Mutating a minibinder against a bacterial toxin

The surface covered by this binder ran from a strand at the target's amino terminus across the neighboring helices, with aromatic and aliphatic side chains set among several acidic ones. The target was a toxin from Pseudomonadota, possibly a single domain of it, and the binder was a three-helix miniprotein of 63 residues. All structures and outcomes here were computed rather than measured, and real binding may differ.

Target sequence: MKRLLFSPAAQRDVEGIWEYSADQWGVDQADHYVDMIGDACTSLATRLRQGVIVDAREGYRKLLVASHAIYYRDEDEAIAIIRVLHGRQDRARNLP

Starting binder: MSDFDDEEYKKYYKKIKKELAKAGIKAASLYAYQALSASTPEEAEEWVKNIKEKYKKYKKKKR

At the outset, the binder's first helix and the loop before it lay against the target's strand around Arg3. Its second helix covered target Phe6, and its third reached target Trp18. Each step mutated the working design, meaning the best so far, and was compared with it.

Step 1. Q34A+A38I+Y55T ranked higher and became the working design. On the binder's second helix, Ala34 kept target Phe6 but let go of Gln11, which Ile38 in the following loop now grazed. On the third helix, Thr55 still met target Trp18, but lacked the tyrosine's hydrogen bonds and its reach to Val27 and Asp31. Meanwhile, binder Ala27 and Leu30 gained hydrophobic contacts. No single mutation could be credited.

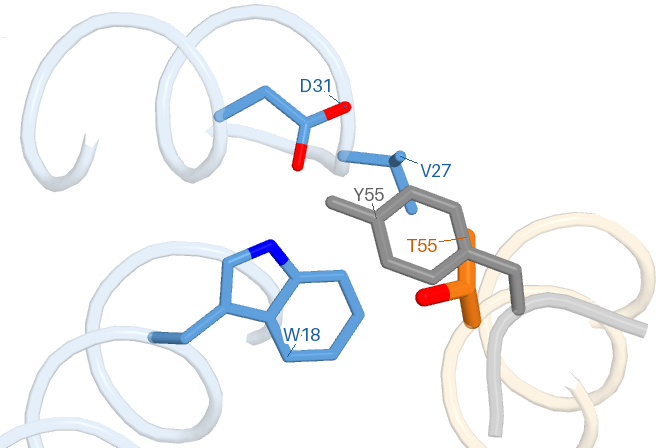
Y55T beside target Trp18, Val27 and Asp31, with the old side chain gray, the new one orange and target residues blue. Each close-up shows one of several predicted models, with close polar atoms joined by dashes; only those that persist from model to model count as bonds in the text.

Step 2. S37M ranked far lower and was dropped. Ser37, at the end of the binder's second helix, had rested against target Leu5 and Phe6 and hydrogen-bonded to the Phe6 backbone. With methionine, the binder could not be placed reliably. The longer side chain, lacking a hydroxyl, probably did not suit such a close approach to the strand.

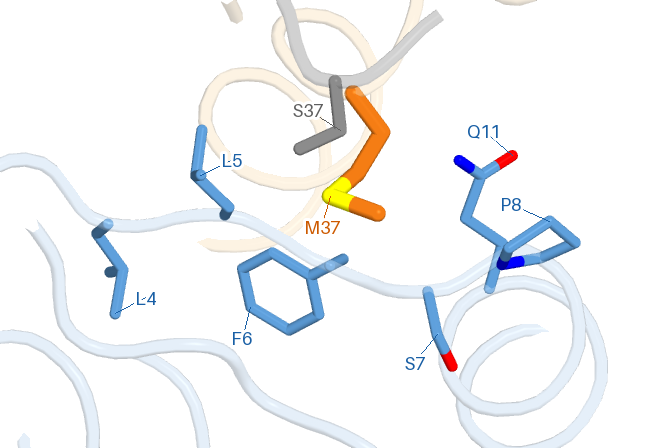
S37M near target Leu5, Phe6 and Ser7.

Step 3. D6R+I38Y+W47V was predicted to weaken binding greatly, so the working design stood. Binder Asp6 had formed a salt bridge with target Arg3, Ile38 had brushed target Gln11, and Trp47 had hydrogen-bonded to target Glu15. The variant had no dependable pose. Repulsion between arginines was a plausible cause, but the mutations were not separated.

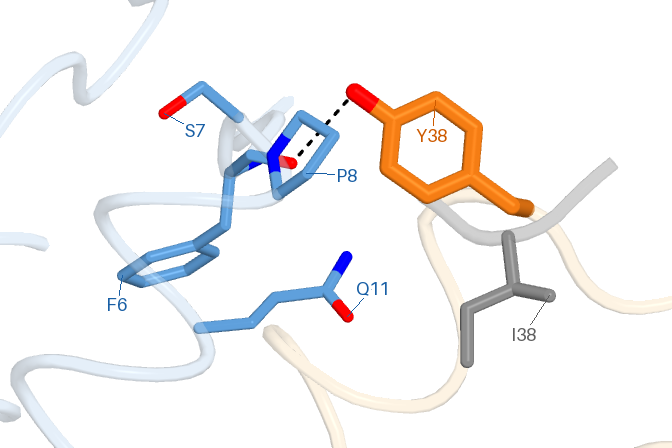
I38Y near target Phe6, Ser7, Pro8 and Gln11.

Step 4. With T55N, the binder was predicted to bind more tightly, and the mutation was kept. Asparagine leaned on target Trp18 as threonine had, so the local contacts did not explain the gain. A new salt bridge between binder Lys61 and target Asp23 may have contributed.

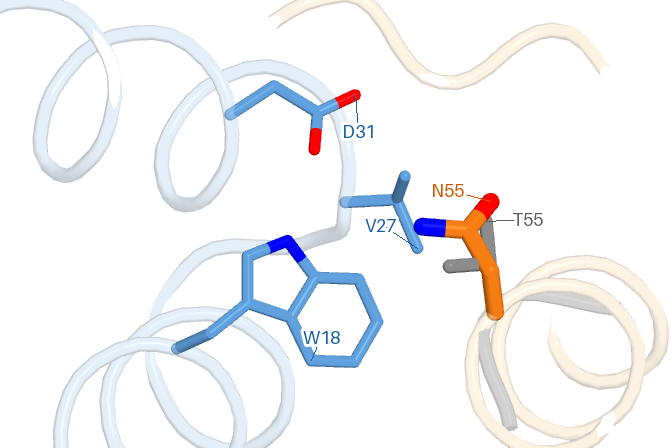
T55N beside target Trp18, Val27 and Asp31.

Step 5. Y58K was expected to reduce affinity sharply and was discarded. Tyr58, on the binder's third helix, had spread across target Trp18, Glu19, Ala22 and Asp23. Lysine found no lasting partner, and binder Lys61 lost its salt bridge. Despite the nearby acids, this patch seemed to prefer a broad ring to a flexible positive charge.

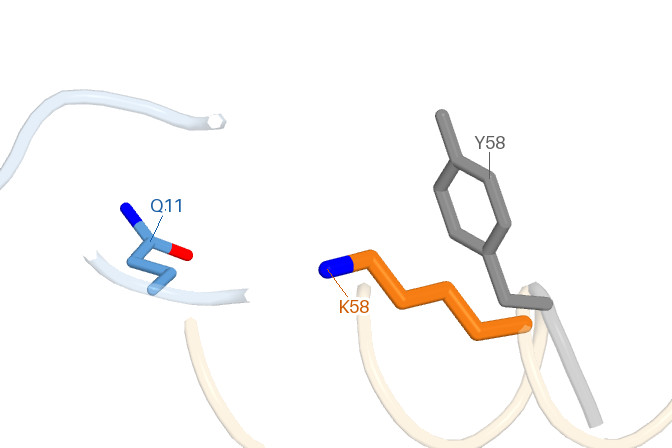
Y58K and target Gln11, with the old binder superimposed on the new pose.

Step 6. D6Y ranked far worse and was left behind. On the binder's first helix, tyrosine traded the salt bridge to target Arg3 for contact with Met1. Binder Phe4 also lost its backbone hydrogen bond to that arginine, and binder Tyr33 came off target Phe6. The charge pair apparently helped align the binder along the strand.

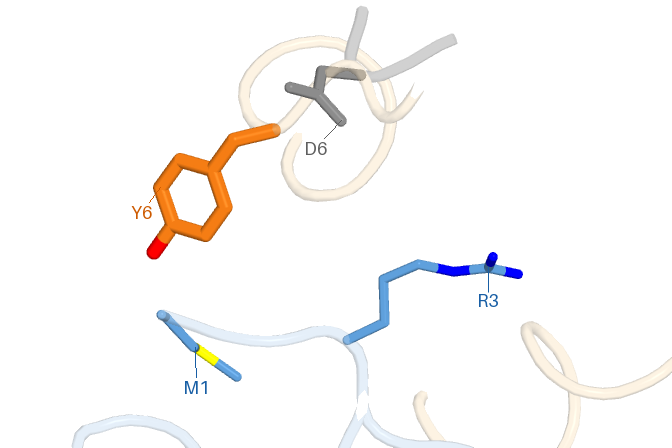
D6Y beside target Met1 and Arg3.

Step 7. The K26Q variant was predicted to bind more weakly, so lysine stayed. Both residues, in the loop before the binder's second helix, touched target Asp31, although binder Ala27, Leu30 and Tyr58 shed contacts after the change. The contact at position 26 itself offered no explanation.

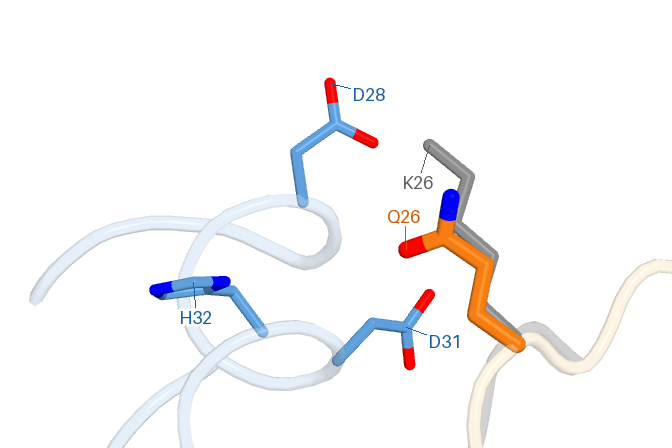
K26Q near target Asp28, Asp31 and His32.

Step 8. Y33V ranked much lower and was not kept. From the binder's second helix, Tyr33 had nestled against target Met1, Leu4 and Phe6. With valine, no trustworthy arrangement of the complex emerged. A short, branched side chain presumably could not span that hydrophobic cluster.

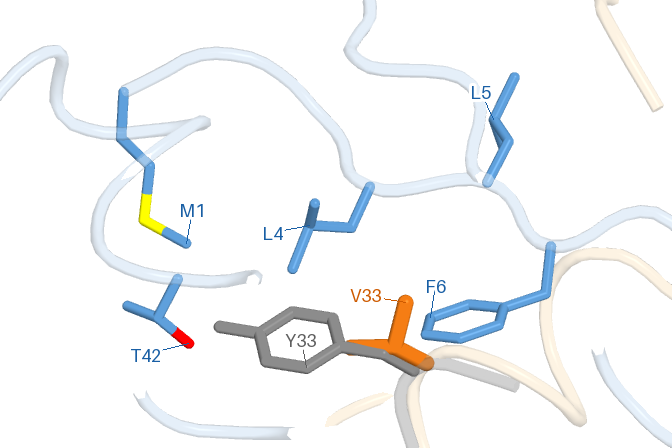
Y33V among target Met1, Leu4, Leu5, Phe6 and Thr42.

Step 9. S37M, now in the design carrying Asn55, again ranked far worse and was dropped. As before, replacing the serine that bonded to the target's Phe6 backbone left the pose uncertain.

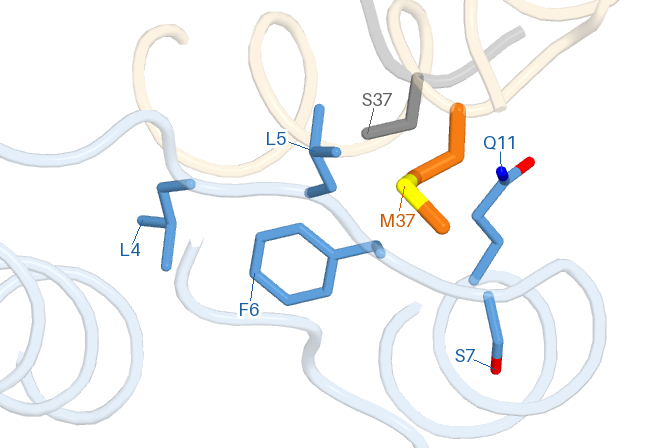
S37M beside target Leu4, Leu5, Phe6, Ser7 and Gln11.

Step 10. A34M was expected to enhance affinity and joined the working design. Alanine had reached only target Phe6, whereas methionine also touched Gln11 and Val14 and made a backbone hydrogen bond with Gln11. Its long, pliable side chain probably filled this space better, even though binder Ala27 and Leu30 gave up the contacts gained in step 1.

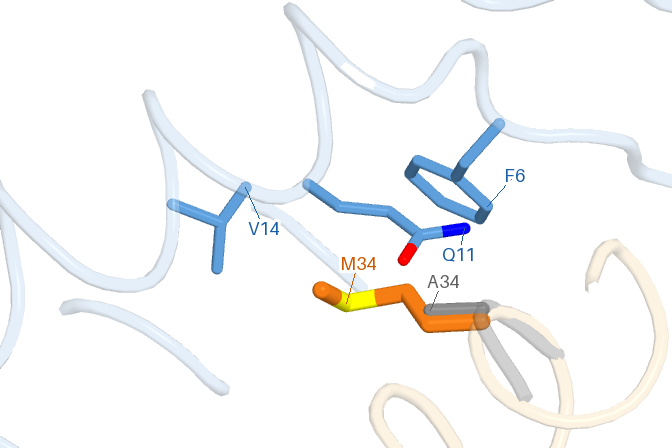
A34M near target Phe6, Gln11 and Val14.

Step 11. N55Y, a return to the starting residue, was predicted to strengthen binding and was carried forward. Where asparagine had only rested on target Trp18, tyrosine lay against Trp18, Val27 and Asp31 and hydrogen-bonded to both Trp18 and Asp31. Binder Lys26 and Ala27 gained backbone hydrogen bonds to that aspartate too, while some contacts elsewhere lapsed. A ring tipped with a hydroxyl seemed well matched to this partly polar site, suggesting that step 1 had improved despite losing it.

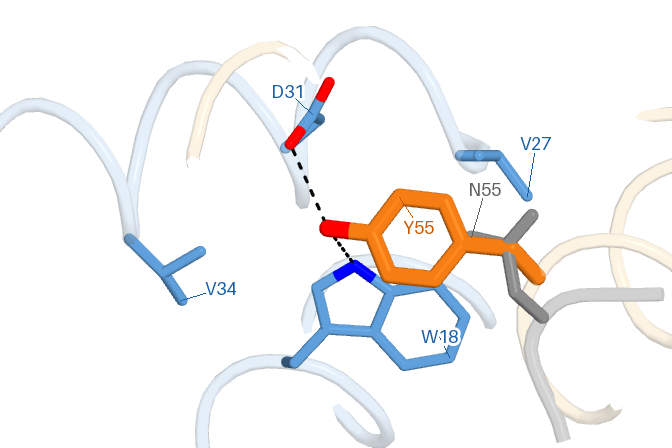
N55Y among target Trp18, Val27, Asp31 and Val34.

Step 12. For S37E, the prediction was much weaker binding, and serine remained. Glutamate touched target Leu5 but lost both the packing and the backbone hydrogen bond with Phe6. Like methionine, it was larger than serine and could not ordinarily donate a side-chain hydrogen bond, which may explain why both fared poorly.

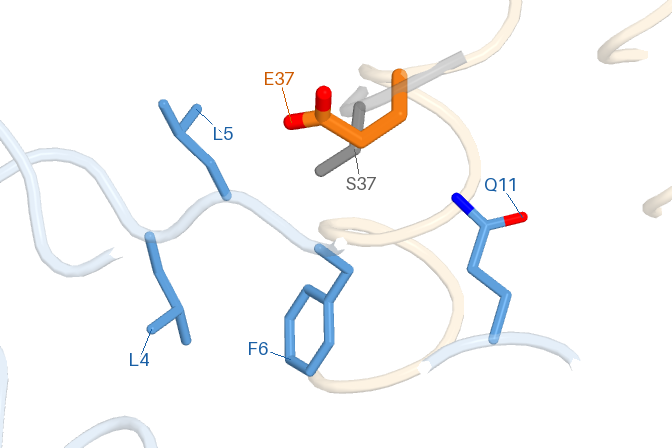
S37E near target Leu4, Leu5, Phe6 and Gln11.

Step 13. Y55G ranked far lower and was discarded. Glycine scarcely reached target Trp18, and the tyrosine's hydrogen bonds vanished, along with those from binder Lys26 and Ala27 to target Asp31. This mirrored step 11 and suggested that the tyrosine also helped seat the loop. Glycine may have loosened the helix as well.

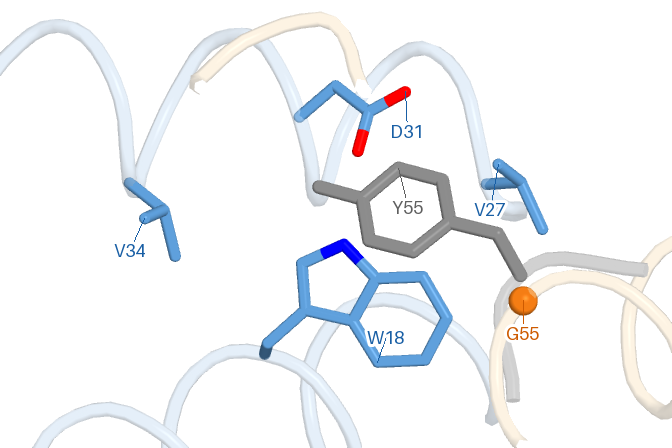
Y55G near target Trp18, Val27, Asp31 and Val34.

Step 14. Y33F left predicted affinity essentially unchanged, and the working design kept tyrosine. Phenylalanine covered the same target residues, Met1, Leu4 and Phe6, although binder Lys61 lost its salt bridge. Taken with the valine result, this implied that the ring mattered here and the hydroxyl was dispensable.

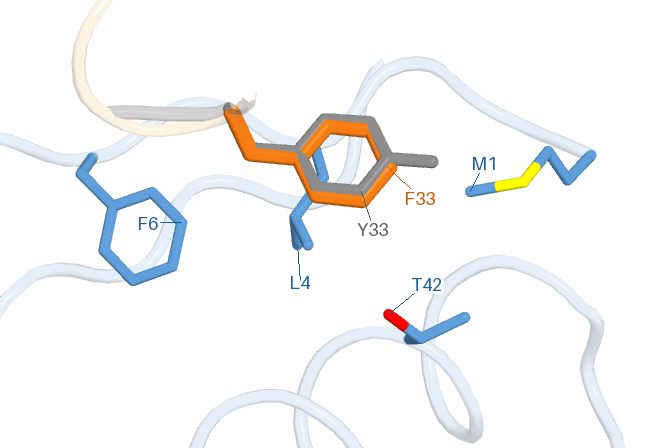
Y33F among target Met1, Leu4, Phe6 and Thr42.

Step 15. I38M ranked about level with the working design and was not adopted. Either side chain only skimmed target Gln11, as might be expected of a loop position at the rim of the interface. Binder Ser37 regained contact with target Leu5, with no evident benefit.

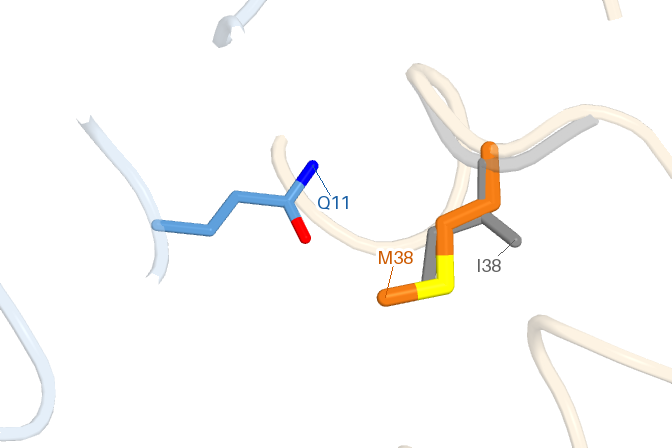
I38M beside target Gln11.

Step 16. K26E was predicted to bind about as tightly, so lysine was retained. Glutamate preserved the backbone hydrogen bond to target Asp31 and added a hydrogen bond to His32, but brought its negative charge close to Asp31 and Asp35. These effects may have cancelled. The result also argued against blaming step 7 simply on lost positive charge.

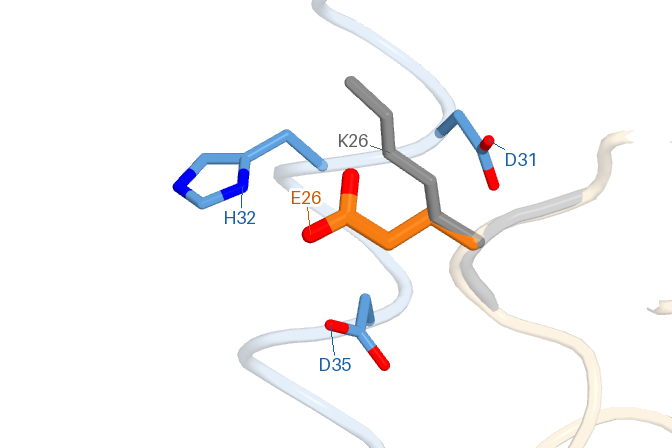
K26E near target Asp31, His32 and Asp35.

The best design overall was the one from step 11. It ranked far higher than the start and had a confidently predicted interface, yet differed only by Q34M+A38I.

Final binder: MSDFDDEEYKKYYKKIKKELAKAGIKAASLYAYMALSISTPEEAEEWVKNIKEKYKKYKKKKR

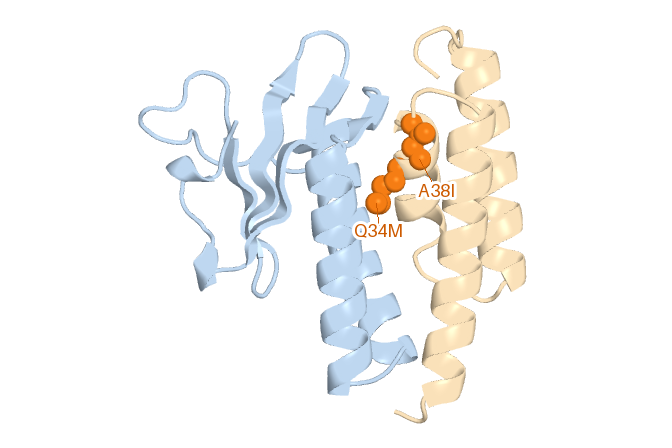
The final complex, with the target pale blue, the binder pale orange and side chains that differ from the start as orange spheres.

So what did this target want from a binder? Along its strand, the predictions favored Asp6 on the binder to pair with target Arg3, and a small hydrogen-bonding serine at binder position 37 to meet the Phe6 backbone. Around the side chain of target Phe6, they favored an aromatic ring at binder position 33, either tyrosine or phenylalanine, and methionine over alanine at 34. Around target Trp18, they favored tyrosines at binder positions 55 and 58, the first bridging to target Asp31 and the second supplying a broad packing face.

Binder position 38 tolerated methionine, and position 26 tolerated glutamate, though glutamine had ranked lower in an earlier design. The changes to avoid, by these predictions, were enlarging binder Ser37, giving up the acid at position 6, and removing the rings at 33, 55 or 58.